Client: The target is a PDZ domain-containing protein from Filarioidea: MTNVPKPRLCRLRKRDPTEEFGFNLHAEKNRGHFVGAVDKNGIGERAGLQMGQRIVGVNGQLIYPSTAHKEVVSLIKKNPLRTELLVASEEIDQWYTENHMEYSFDRVDLYNFENGSSVYEAKQQFNCKFGHRTTETSRKIS

The starting design is a 66-residue minibinder: QNNNISVEEVIRLGDQARLDVWFDKEKGVWAVYMRPYGSKESYIISVTKEEAERVLRETGLEAPQI

Modelled complex:
Amino acid sequence: MTNVPKPRLCRLRKRDPTEEFGFNLHAEKNRGHFVGAVDKNGIGERAGLQMGQRIVGVNGQLIYPSTAHKEVVSLIKKNPLRTELLVASEEIDQWYTENHMEYSFDRVDLYNFENGSSVYEAKQQFNCKFGHRTTETSRKIS
Amino acid sequence: QNNNISVEEVIRLGDQARLDVWFDKEKGVWAVYMRPYGSKESYIISVTKEEAERVLRETGLEAPQI
């Protein structure tokens, strides 16, 4: 049995309500809600958003293809300074669909962009190399 | 190859493709993304503001910047 793949939990935070989170939000009929273009070096990119990710949750609330687009926008903007997006790559979303699995905020890959870190995703891809026995305090940014 | 799709093609394929329209701040131009559903090929072209507005209007794409 393979491990259940986890959607990515992206925590977007502004320092100032006049900033933008830095991504386009699409509704695709009968397919759901998706991350579109992501501003280079913007809040969304640093939080782990990538074009083509399906938004499957906002601030602890699951989002379905039937959820109105205006409702999704409203949920994301509810707090002017922060939002949490649960996003699934096309590959992960296909897995959940094929396996009839429901998304949950209890099974997530928490993305941490402190100092530009994408360490979790990179570690997941390279865990079988030498093991990831870290030197003390070394947090690599890729 | 340059401009392997046109704004007319994007509009014609509208509801049969994943679309996006945005202003590319780094290049200072508008851009259009298109990937026909079921295809692994995607296209990005630079467009004028008027062309970007036309794509949005004629396809009905709702892609608010957040």
């Amino acid at each position: 049995m393979t491990n259940v793949p986890k959607p990515r939990l992206c925590r977007l935070r502004k320092r100032d309500p006049t900033e933008e989170f830095g991504f386009n939000l699409h509704a695709e009929k009968n397919r759901g809600h998706f991350v579109g273009a992501v501003d280079k070096n913007g809040i969304g990119e640093r939080a782990g958003l990538q074009m083509g990710q399906r938004i499957v949750g906002v601030n602890g609330q699951l989002i379905y293809p039937s959820t109105a687009h205006k409702e999704v926008v409203s949920l994301i903007k509810k707090n002017p300074l922060r939002t949490e997006l649960l996003v699934a790559s096309e590959e992960i979303d296909q897995w959940y669909t094929e396996n009839h699995m429901e998304y949950s905020f209890d099974r997530v890959d928490l993305y941490n962009f402190e100092n530009g870190s994408s360490v979790y995703e990179a570690k997941q891809q390279f865990n079988c190399k030498f093991g990831h026995r870290t030197t003390e305090t070394s947090r690599k940014i890729s | 190859q340059n401009n392997n799709i046109s704004v007319e093609e994007v509009i014609r394929l509208g509801d049969q493709a994943r679309l996006d329209v945005w202003f590319d701040k780094e290049k200072g131009v508008w851009a259009v993304y298109m990937r026909p559903y079921g295809s692994k090929e995607s296209y990005i072209i630079s467009v004028t503001k008027e062309e970007a507005e036309r794509v949005l209007r004629e396809t009905g794409l709702e892609a608010p910047q957040i």

Where do they meet?

Consultant: Every structure and outcome here is a computational prediction, not a measurement. The binder's last strand lies in a target groove between a strand and a helix. Its terminal I66 makes backbone hydrogen bonds with target F21, G22 and F23, and nestles against F21, F23 and L25. Outside the groove, binder R18, K25 and R35 form salt bridges with target E28, D39 and E90, respectively.

Client: Would R18→L be expected to raise or lower binding?

Consultant: Lower it sharply, most likely. Arginine, on the binder's first strand, pairs with target E28 and rests against F34. Leucine cannot form that salt bridge, which may be why no reliable bound arrangement emerges.

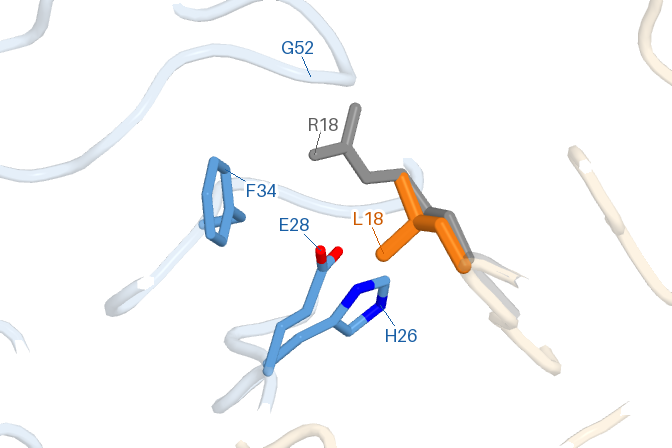
R18→L overlaid on the earlier pose near target E28 and F34, with old side chain gray, new orange and target residues blue. Here and below, any dashes link polar atoms that lie close in one sampled model; the description keeps to bonds found in a majority of the models.

Client: Are L19→F and K25→M together tolerated without loss of predicted affinity?

Consultant: No, much is lost. Binder L19 only grazes target H26, while binder loop residue K25 pairs with target D39. Losing that charge may contribute, but the variant cannot be placed reliably and neither substitution is isolated.

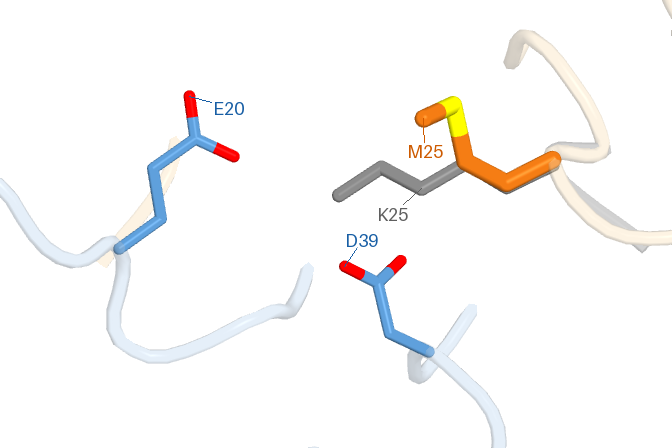
K25→M overlaid on the earlier pose near target E20 and D39.

Client: What happens to predicted binding with E26→Y?

Consultant: It probably stays level. Either side chain in this binder loop leans on target K40. New contacts elsewhere bring no evident benefit, so the starting design remains the running best.

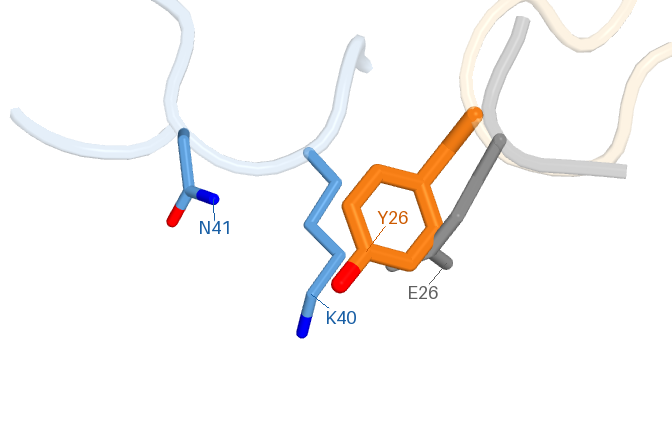
E26→Y beside target K40 and N41.

Client: Would K25→H with E26→L be expected to raise or lower binding?

Consultant: Lower it, most likely. The salt bridge to target D39 disappears, and leucine only brushes target K40. This charged patch seems to suit a charged binder loop.

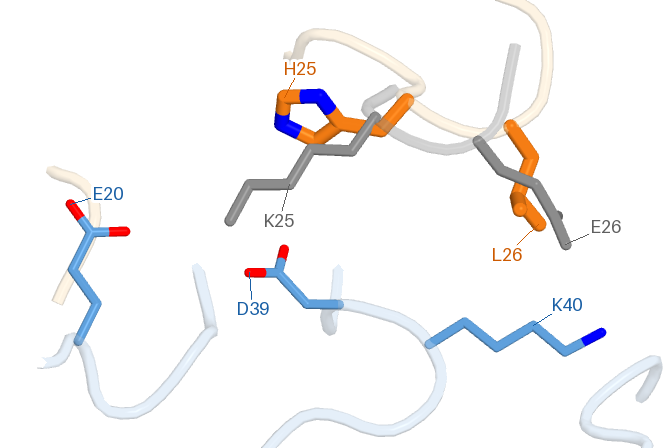
K25→H and E26→L near target E20, D39 and K40.

Client: Is the combination of D20→W, Y37→R and I66→G tolerated?

Consultant: No, predicted affinity falls steeply, with no dependable placement. Originally, binder D20 hydrogen-bonds to target N24 and A37, binder Y37 to target E28, and I66 fills the hydrophobic pocket. Any of these substitutions could be responsible.

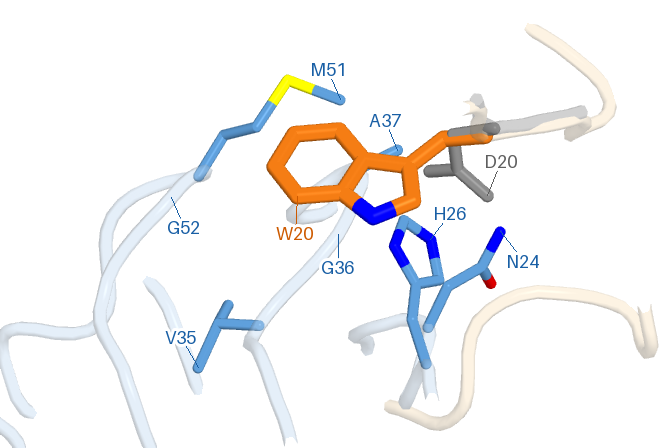
D20→W overlaid on the earlier pose near target N24, A37 and M51.

Client: What happens with E62→Q, A63→S and Q65→M?

Consultant: Binding is predicted to improve, making this the running best. All three sit on the binder's last strand, and the pose shifts. M65 lies against target G22 and F23, which glutamine only skimmed, while Q62 and S63 keep similar contacts. The trial cannot assign the credit.

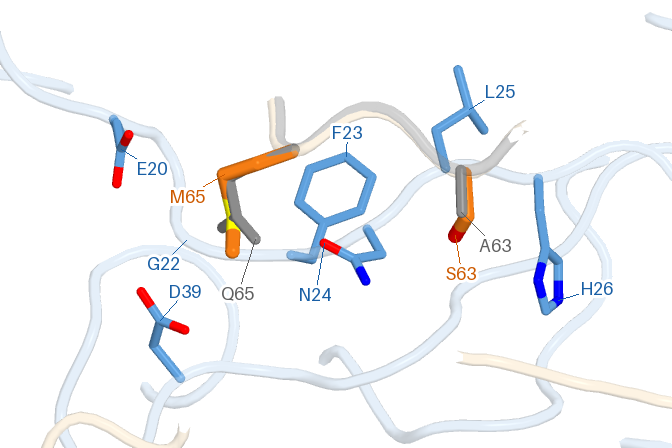
Q65→M and A63→S near target G22, F23 and H26.

Client: Relative to that running best, would N3→A with Y33→V be predicted to raise or lower binding?

Consultant: Lower it, most likely. Binder loop position 3 has no lasting target contact either way. On the second strand, valine still meets target M51 as tyrosine did, but the binder moves. The smaller side chain may fit less well, though the contacts don't settle it.

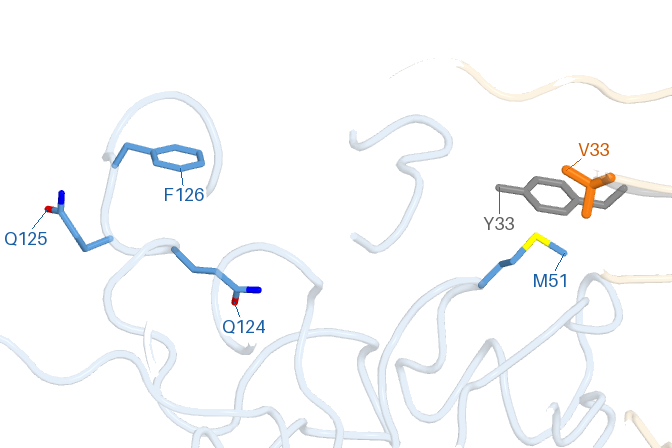
Y33→V near target M51 and F126.

Client: Is S42→L tolerated?

Consultant: No, predicted affinity drops. This binder loop serine has no stable target partner, and leucine just reaches target T137 in a shifted pose. The contacts don't explain the loss.

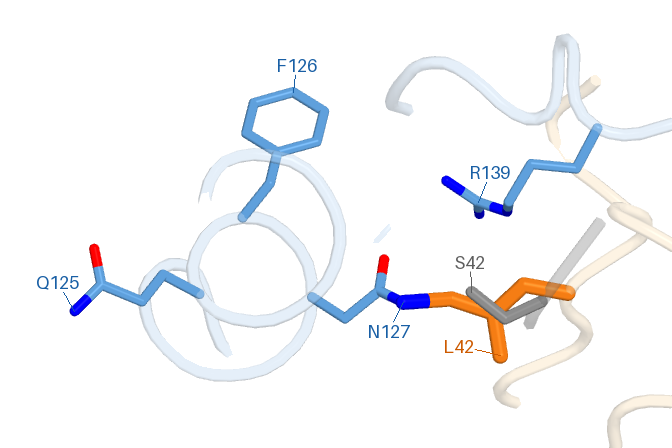
S42→L near target Q125, F126, N127 and R139.

Client: What happens when the binder carries F23→Q and P64→K?

Consultant: Predicted binding stays about level, so neither is kept. Binder position 23 stays off the interface. K64 retains proline's backbone bond to target L25 and adds contact with V73, but repulsion from nearby target K77 may cancel any gain.

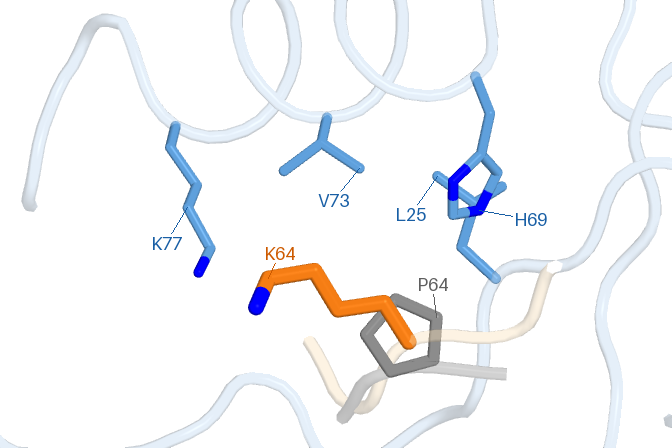
P64→K near target L25, V73 and K77.

Client: Would P64→S alone be expected to raise or lower binding?

Consultant: Raise it, most likely, and it joins the running best. Serine keeps the backbone bond to target L25 and adds a hydrogen bond to H69 on the helix. As the pose adjusts, binder Q62 meets H69 and S63 bonds to target N24, while S63 and M65 lose their earlier packing. A small hydroxyl-bearing side chain seems well suited beside this histidine.

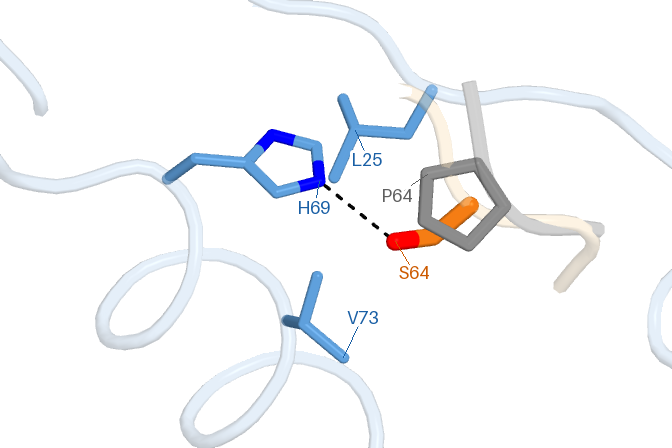
P64→S near target L25, H69 and V73.

Client: Is W22→Y tolerated?

Consultant: Yes, with predicted affinity about unchanged, though it isn't carried forward. Both rings rest on target A37 from the binder's first strand, so the smaller aromatic apparently suffices.

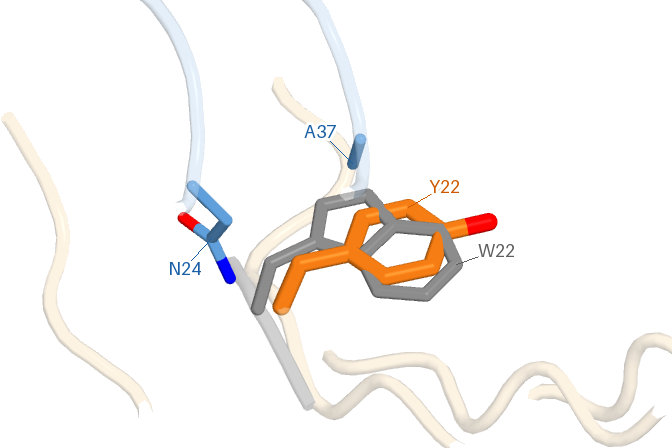
W22→Y beside target N24 and A37.

Client: What happens with W22→K and I66→E?

Consultant: Predicted binding deteriorates severely. Binder K22 gains a salt bridge to target D39, but K25 loses its own. E66 gives up isoleucine's backbone bonds and its packing against target F21, F23, L25 and V73. A charged side chain plausibly suits that greasy pocket poorly, although this trial doesn't isolate it.

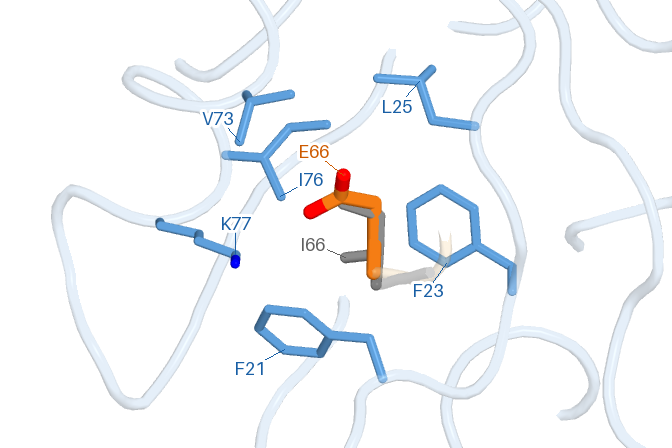
I66→E near target F21, F23, L25 and K77.

Client: Would K25→S with E26→D be predicted to raise or lower binding?

Consultant: Lower it, most likely. In the running best, K25 pairs with target E20 and D39, and E26 with target K40. All these salt bridges vanish: serine lacks the charge, and aspartate may lack the reach.

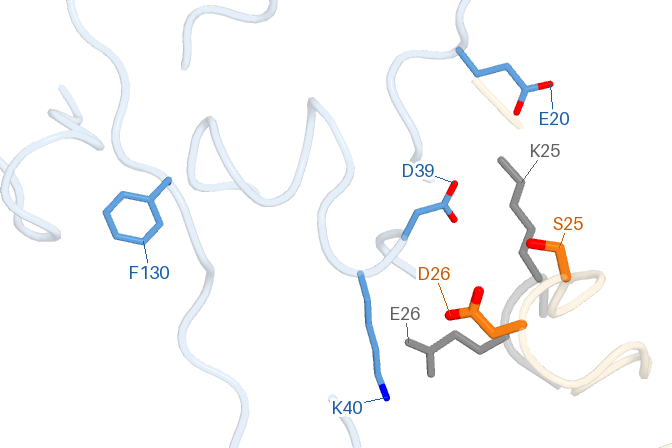
K25→S and E26→D near target E20, D39 and K40.

Client: Is R18→E tolerated?

Consultant: No, modelled affinity falls. Glutamate touches target H26 and E28, but loses the F34 contact and puts a like charge where arginine formed a salt bridge. Together with the leucine trial, this suggests target E28 favors a positive partner.

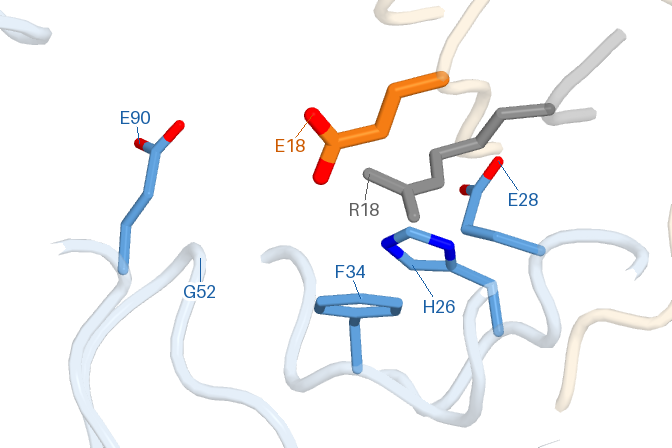
R18→E near target H26, E28 and F34.

Client: What happens with L19→S and M65→Q?

Consultant: Binding is expected to improve, and both enter the running best. The restored Q65 makes a backbone hydrogen bond to target N24, which methionine hardly touched. S19, like leucine, only grazes target H26, but neighboring binder D20 now bonds to H26 and releases target A37. Either substitution could supply the gain.

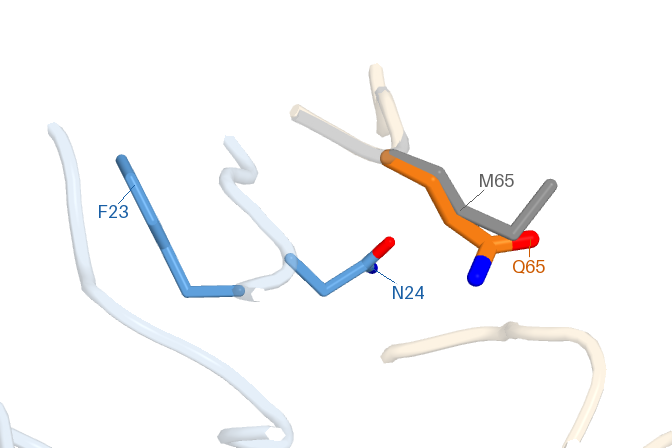
M65→Q beside target F23 and N24.

Client: Would D15→N with I66→V be expected to raise or lower binding?

Consultant: Lower it, most likely. Binder loop position 15 loses only a faint contact with target K29. Valine touches target F23 and K77, but loses packing with F21, L25 and V73 and the backbone bond to G22. An underfilled pocket is the likelier cause, though unproven.

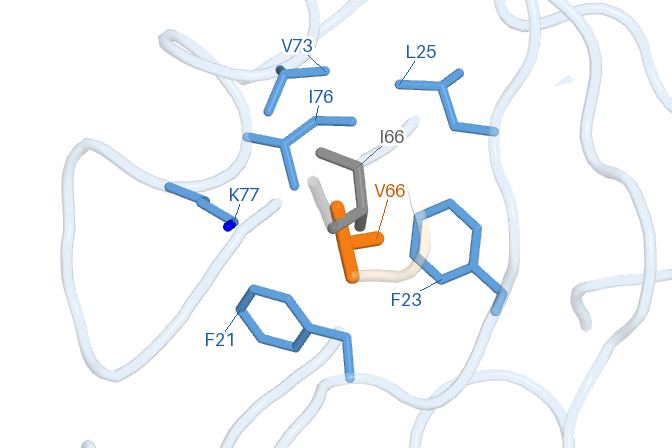
I66→V near target F21, F23, L25 and V73.

Client: Are Y37→L, S64→V and I66→W tolerated together?

Consultant: No, predicted affinity drops greatly. Leucine and valine lack the hydroxyls for hydrogen bonds to target E28 and H69, respectively. Tryptophan keeps the terminal backbone bonds, but trades target L25 for I76 and K77 as the pose moves. Both lost bonds and added bulk may matter.

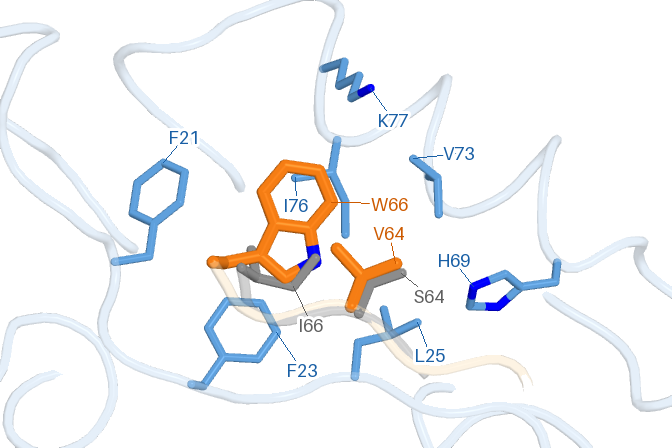
I66→W and S64→V near target F21, L25, H69 and I76.

Client: Which design comes out best overall?

Consultant: The one carrying L19→S, E62→Q, A63→S and P64→S. It is predicted to bind far better than the start, with a confidently modelled interface: QNNNISVEEVIRLGDQARSDVWFDKEKGVWAVYMRPYGSKESYIISVTKEEAERVLRETGLQSSQI

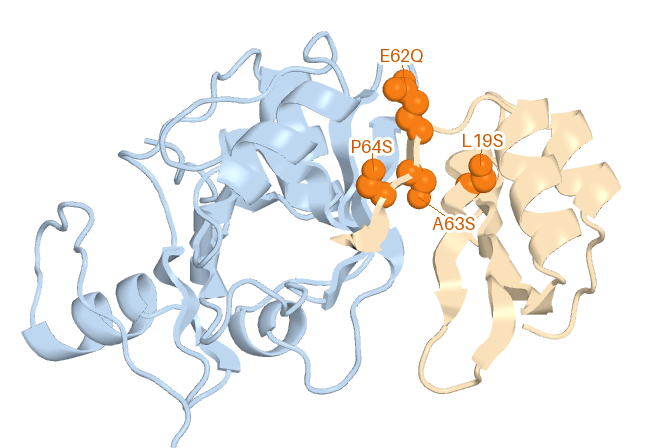
The whole final complex, with target pale blue, binder pale orange and side chains differing from the start as orange spheres.

Client: So what does this target want from a binder?

Consultant: The predictions favor a terminal strand whose backbone bonds along target F21 to A27, ending in isoleucine at 66 for the hydrophobic pocket. Smaller, bulkier and charged replacements all fare worse, though always alongside other substitutions. Serine at 64, facing target H69, is the one gain isolated by a trial.

Around the groove, they favor binder arginine at 18 for target E28, and lysine at 25 for target E20 and D39. An aromatic appears to suit 22, while 26 accepts glutamate or tyrosine. The best design also keeps D20 and Y37 for hydrogen bonds, Y33 against target M51 and R35 paired with target E90, though none is tested alone.

They argue against removing the binder's salt bridges or hydrogen-bonding hydroxyls, placing an acid beside target E28, or changing the size or polarity of the terminal anchor.